Student: The target is a peptidase A1 domain-containing protein from a flowering plant: MGHFICYPPIELDVMSILSYTPLLQHPTTPDYYISVNAISINGEGRHFDGLGHGGVKLSTMVPYTTLRSHIYRSFLKNFVKATRGIPRAKRVKPFDLCLKTRTLGWTRVGLPVPQIDLELANGKNRTIFGANSMKKVSDNVACLAFVDGGKRAEQAVVIGSYQMENNFFLFDLVESRLGFSSSLFFVRTTCANFNFTSTL

The starting nanobody is: QVQLVESGGGLVQPGGSLRLSCVDSRSISGFHRHNWYRQAPGKERELVAALSKSGKTHYADSVKGRFTISRDNAKNTVYLQMRDLKPEDTAVYYCNLRIYKGGAEDPWGQGTQVTVSS

Predicted starting complex, target first:
């Protein structure tokens, strides 16, 4: 006998939970970009110089976020450091860091790994939790779902579709801005009966 | 509840100097990144300087060599020393703490106006 608590005490207005950052569109292709100051783990991360509109691309065509090699190495080093207490597993291509998950619990937003922050140019942050950062590859193994994009990658960062799953995105082309939510798991969207209308 | 208070803004001639202060009601040394942002009229807010919890600094290209971020642990204060100020530095300057918690809002100050008039 279990008691499931999925009671919507207040209407959820999805627009009220969005944060916004400027959205750039490529002048000749249907590509979209944002400006990112840093990718960090527990406040450790490298600030990016000169990212302009070509620095961070949003893509539905690739599954996993790719990072130009020097950014990737710094990112991986920081994540390895932040997860020292978690047993490692054999690497599973295309991933370089895999963790044994047998002794880990699961949170509402996935495995209890350090969050990854996209520190946006305007001071807003997009946070990536275990549900979007760790790809389960077997019953007891999950891997960091970020990949090396190479030394000569055109963009420093290409945000892949896995990092966008279960987050709400609004492409506001009229105002040239990207609306984004934190993980929808925090706002209990898995209770499908929430009303997504404005109440204010 | 974290409170941040900026001060030290004002009107200054080109080439002048100002030192901005950001006082934090909590101990700020060693636990959080501190940032200074600015927002000029009609523009998006932009990062000016960052000071990591380990003491590493970062500066926007437009202020490198002119601005210095530092902190005084005894006073729970972060400073932005601005030298060789230019009209394009005119903006409201905000300090912020980068809190590394999921979903939590980073605390921001109310801002201090810096005006560099020719």
């Amino acid at each position: 006998m279990g008691h499931f608590i999925c009671y919507p005490p207040i209407e959820l207005d999805v627009m009220s939970i969005l944060s916004y950052t400027p959205l750039l569109q490529h002048p000749t292709t249907p590509d979209y970009y944002i400006s990112v100051n840093a990718i960090s783990i527990n406040g450790e991360g490298r600030h990016f110089d000169g990212l302009g509109h070509g620095g961070v691309k949003l893509s539905t065509m690739v599954p996993y976020t790719t990072l130009r090699s020097h950014i990737y190495r710094s990112f991986l080093k920081n994540f390895v450091k932040a997860t020292r207490g978690i047993p490692r597993a054999k690497r599973v291509k295309p991933f370089d860091l895999c963790l044994k998950t047998r002794t880990l619990g699961w949170t509402r937003v996935g495995l209890p790994v350090p969050q990854i922050d996209l520190e946006l140019a305007n001071g807003k942050n997009r946070t990536i939790f275990g549900a979007n950062s760790m790809k389960k590859v077997s019953d007891n193994v999950a891997c960091l779902a970020f990949v090396d994009g190479g030394k000569r990658a055109e963009q420093a960062v290409v945000i892949g579709s896995y990092q966008m799953e279960n987050n709400f995105f609004l492409f506001d082309l009229v105002e040239s801005r990207l609306g984004f939510s934190s993980s929808l798991f925090f706002v209990r969207t898995t209770c499908a009966n929430f009303n997504f209308t404005s109440t204010l | 509840q974290v409170q941040l208070v900026e001060s030290g803004g004002g009107l200054v001639q080109p080439g002048g100097s100002l030192r901005l202060s950001c006082v934090d009601s909590r101990s700020i040394s060693g636990f959080h990144r501190h940032n200074w942002y600015r927002q000029a009229p009609g523009k998006e807010r932009e990062l000016v300087a960052a000071l990591s919890k380990s003491g590493k600094t970062h500066y926007a290209d437009s202020v490198k060599g002119r601005f210095t971020i530092s902190r005084d642990n005894a006073k729970n204060t972060v400073y932005l020393q601005m030298r060789d100020l230019k009209p394009e530095d005119t903006a409201v300057y905000y300090c912020n703490l980068r809190i590394y918690k999921g979903g939590a809002e980073d605390p921001w100050g109310q801002g201090t106006q810096v005006t560099v008039s020719s």

How does it sit?

Tutor: All structures and binding changes here are computed predictions, not measurements. With each chain numbered sequentially, binder Arg33 in CDR1 forms a salt bridge with target Glu119, and Arg98 in CDR3 pairs with target Asp117 and Glu119. Binder Tyr100 rests on the target's Asn42–Gly43 loop, while the framework meets target Asn122 and Gly123.

Student: True or false: the K53Y+Y100F+G103D candidate binds about as well as the start.

Tutor: False; it is predicted to bind far worse. Binder Lys53 and Tyr100 originally touch the target's Asn42 loop, and Gly103 grazes target Phe129. The candidate has no reliable pose, and no single mutation can be blamed.

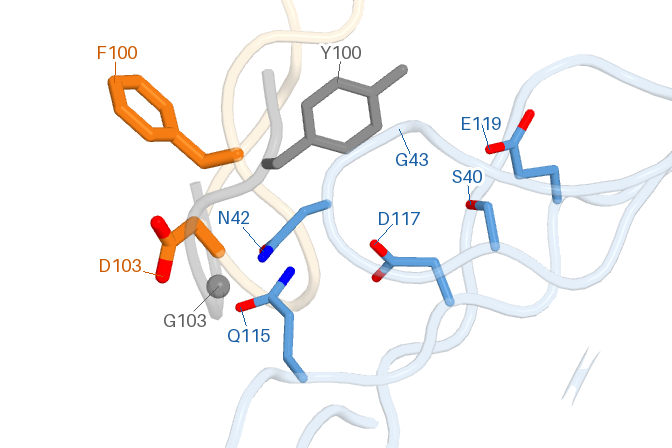
Y100F+G103D is overlaid on the earlier pose near target Asn42, Gly43 and Gln115, with old side chains gray, new ones orange and target residues blue. The close-ups each come from a single predicted structure, whose polar contacts are dashed; only those that persist from model to model count as bonds in the text.

Student: Following S52Y, how does binding compare with the start?

Tutor: It is predicted to improve, so we keep it. In CDR2, Ser52 makes no lasting contact, whereas tyrosine lies against target His47 and hydrogen-bonds to it and to the Gly45 backbone. The longer side chain apparently spans a gap.

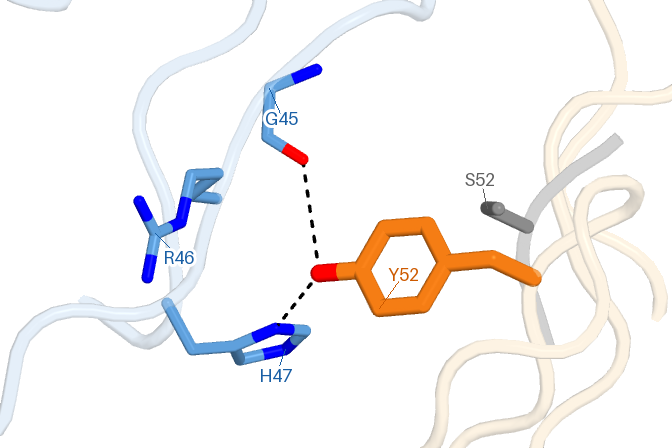
S52Y is shown with target Gly45, Arg46 and His47.

Student: I need something at least as good as the best design so far. Does Y52L clear that bar?

Tutor: No, its predicted binding falls far short, with no dependable pose. Leucine lacks the ring and hydroxyl that engage target His47, suggesting that hydrophobic bulk is not enough.

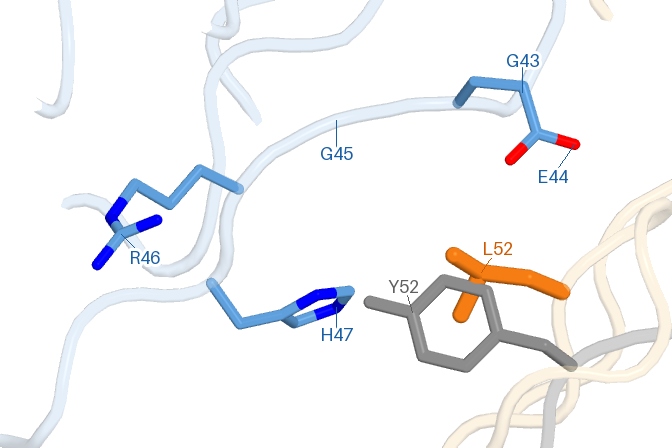
Y52L is shown beside the target loop from Gly43 to His47.

Student: Tell me if R33I+Y52F+H58F compromises binding.

Tutor: Yes, severely, in the prediction. All three original residues touch target His47. The mutations remove a salt-bridging charge and hydrogen-bonding groups, but their effects are inseparable and the new placement is uncertain.

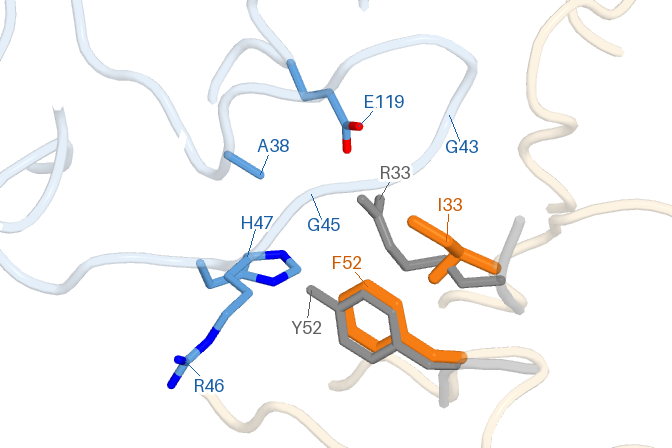
R33I+Y52F is overlaid on the earlier pose near target His47 and Glu119.

Student: Is G102R an upgrade?

Tutor: Yes, a predicted upgrade, and it joins S52Y. In CDR3, Gly102 only brushes target Gln115; arginine brushes Val113 and Pro114 too, while binder Tyr52 loses its bond to target Gly45. These contacts don't readily explain the gain.

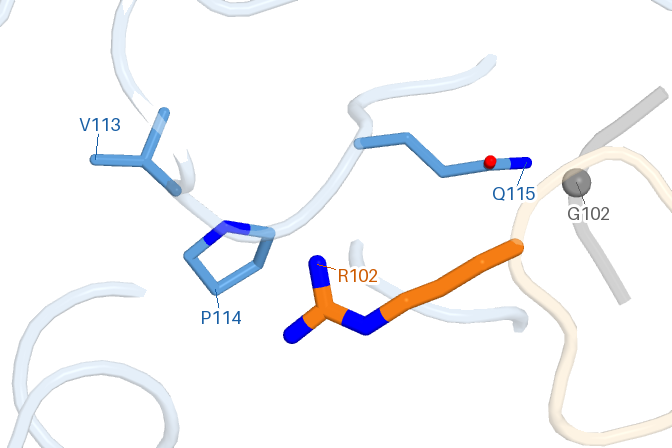
G102R is shown with target Val113, Pro114 and Gln115.

Student: Is D106N likely to strengthen binding?

Tutor: No, it is expected to weaken it. Both side chains merely graze target Asn125, but binder Arg98 trades a hydrogen bond with target Ser40 for one with Asn125. Perhaps aspartate's charge helps position that arginine.

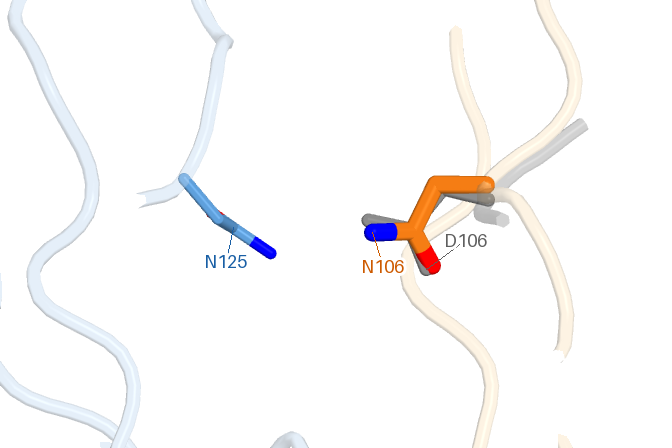
D106N is shown beside target Asn125.

Student: Suppose I claim D106F binds about as well as the best design so far. True?

Tutor: False; modelled binding is far worse, with no trustworthy pose. A large, uncharged ring may suit the spot beside target Asn125 poorly, though aspartate's faint contact there explains little.

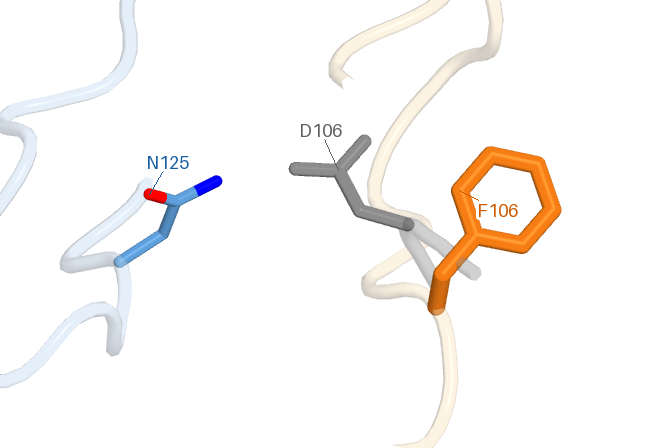
D106F is shown beside target Asn125.

Student: How does the binder compare after G103H?

Tutor: It is predicted to bind comparably. Neither glycine nor histidine holds a contact with the target from this CDR3 position, and glycine stays.

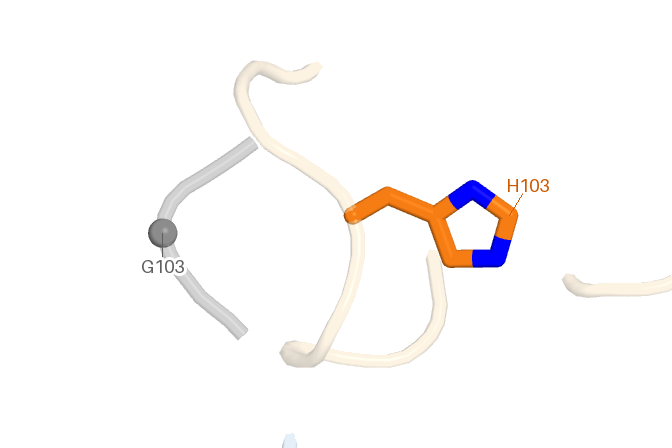
G103H is shown with the old binder overlaid on the new pose and no target residue close enough to draw.

Student: Does H32Y at least match the best design so far?

Tutor: No, it falls short in the prediction. In CDR1, His32 hydrogen-bonds to the target's Asn42 backbone and leans on Gly43 and Glu44. Tyrosine keeps those contacts, but binder Arg33 and Arg98 lose hydrogen bonds to target Gly45 and Ser40, respectively. Although binder Tyr52 regains its Gly45 bond, the larger ring may unsettle its neighbours.

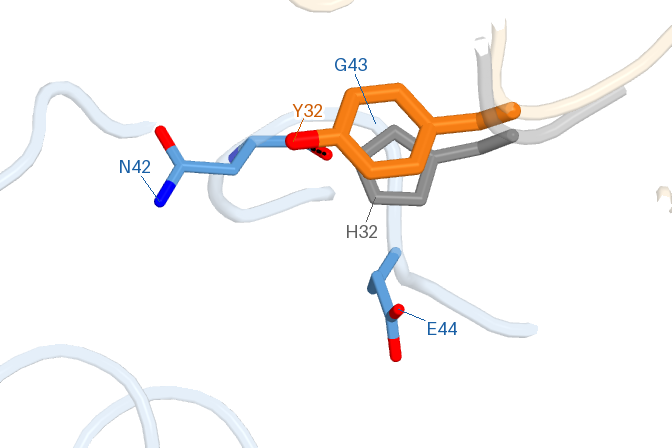
H32Y is shown with target Asn42, Gly43 and Glu44.

Student: Does R98Q compromise binding?

Tutor: Yes, computed binding drops sharply, and no convincing pose emerges. Arg98 hydrogen-bonds to target Ser40 and pairs with Asp117 and Glu119. Neutral glutamine cannot form those salt bridges, which probably matters at this acidic patch.

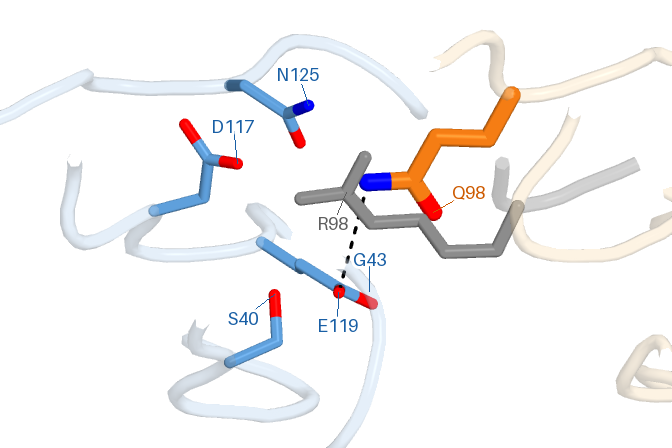
R98Q is shown with target Ser40, Asp117 and Glu119.

Student: Would F31T+K56G+G103F be an upgrade?

Tutor: Yes, it is predicted to bind better, and all three carry forward. Unlike glycine, Phe103 nestles against target Phe129 and Phe186, plausibly burying hydrophobic surface. Losing binder Lys56 removes a like charge near target Arg46, while binder position 31 makes no stable contact either way. The credit cannot be divided among them.

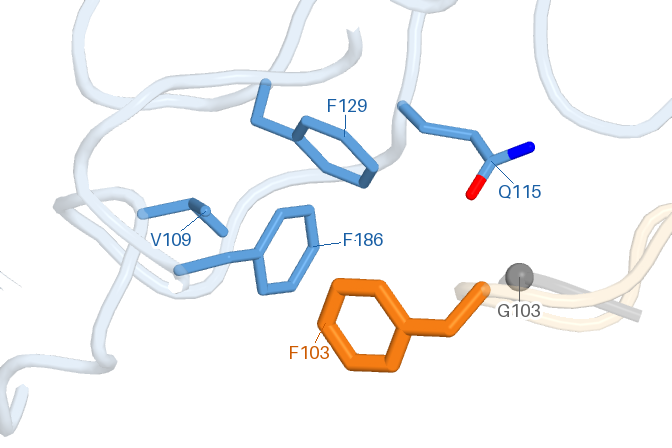
G103F is shown with target Val109, Gln115, Phe129 and Phe186.

Student: Is Y52R+H58L+K101Q likely to strengthen binding?

Tutor: No, it is expected to weaken it greatly, leaving the pose unresolved. Binder Lys101 only skims target Gln115, but Tyr52 and His58 both lie against target His47. Losing those rings, and placing a positive charge near target Arg46, could each contribute.

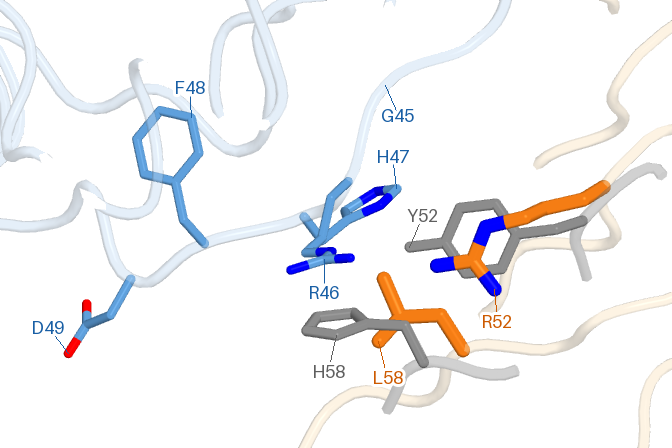
Y52R+H58L is shown beside the target loop from Gly45 to Asp49.

Student: True or false: R98K and the best design so far bind about equally.

Tutor: True, as modelled. Lysine keeps the salt bridge to target Asp117 and still touches Glu119, though without bridging to it. Positive charge seems to matter more than exact shape. Arginine stays.

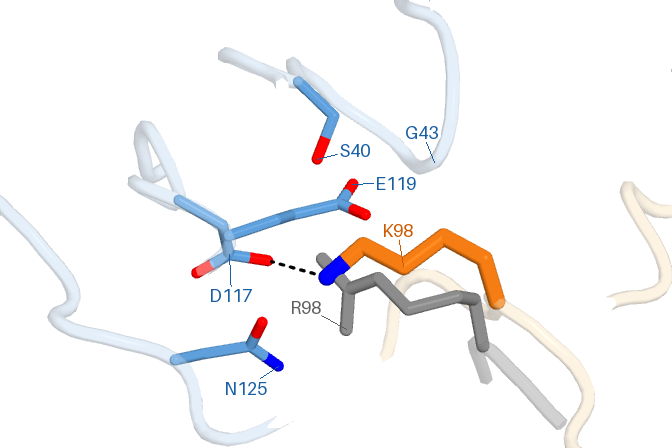
R98K is shown with target Gly43, Asp117 and Glu119.

Student: Following Y52S+R102A+F103G, how does binding compare?

Tutor: It is predicted to be far worse. Ser52 gives up the contacts with target Arg46 and His47, Gly103 those with Phe129 and Phe186, and Ala102 retains only glancing ones. Losing aromatic packing at two separate patches is a likely cause.

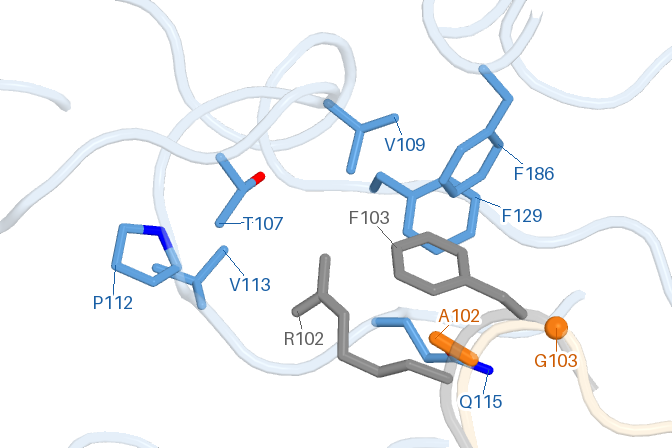
R102A+F103G is shown with target Gln115, Phe129 and Phe186.

Student: Does R98T+Y100V+D106L clear the bar set by the best design so far?

Tutor: No, its predicted binding is weaker. Thr98 touches target Gly43 but forms no salt bridges, Val100 keeps target Asn42 while swapping Gly43 for Gln115, and Leu106 loses the hydrogen bond that aspartate now makes to target Asn125. The lost polar pairings may be responsible.

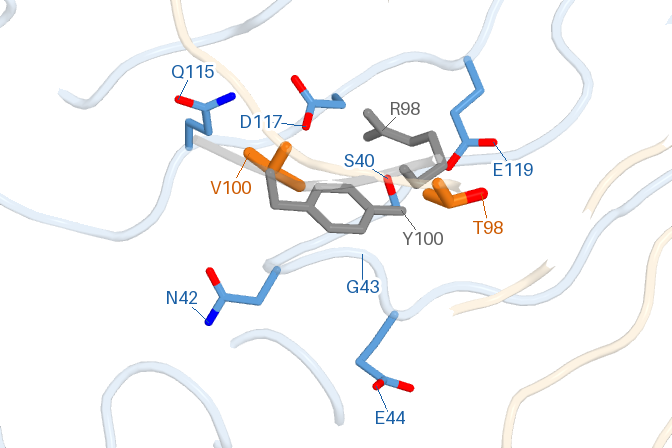
R98T+Y100V is shown with target Asn42, Gly43, Gln115, Asp117 and Glu119.

Student: Which design comes out best?

Tutor: The one carrying F31T+S52Y+K56G+G102R+G103F, predicted to bind far better than the start through a confidently modelled interface: QVQLVESGGGLVQPGGSLRLSCVDSRSISGTHRHNWYRQAPGKERELVAALYKSGGTHYADSVKGRFTISRDNAKNTVYLQMRDLKPEDTAVYYCNLRIYKRFAEDPWGQGTQVTVSS

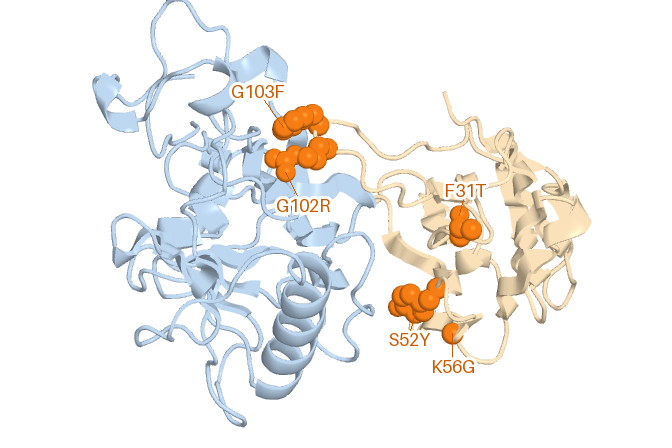
The whole complex shows the target in pale blue and the binder in pale orange, with side chains that differ from the start as orange spheres.

Student: What does this target want from a binder?

Tutor: The predictions favor tyrosine at binder position 52, joining Arg33 and His58 around target His47, and arginine or lysine at 98, facing target Asp117 and Glu119. They also favor binder Asp106 near target Asn125, and arginine over glycine at 102, for less clear reasons. Binder Phe103 against target Phe129 and Phe186 looks useful, as does removing the positive charge near target Arg46, though neither is tested alone.

They argue against stripping the binder's ring at 52, neutralizing 98 or 106, or enlarging His32 to tyrosine.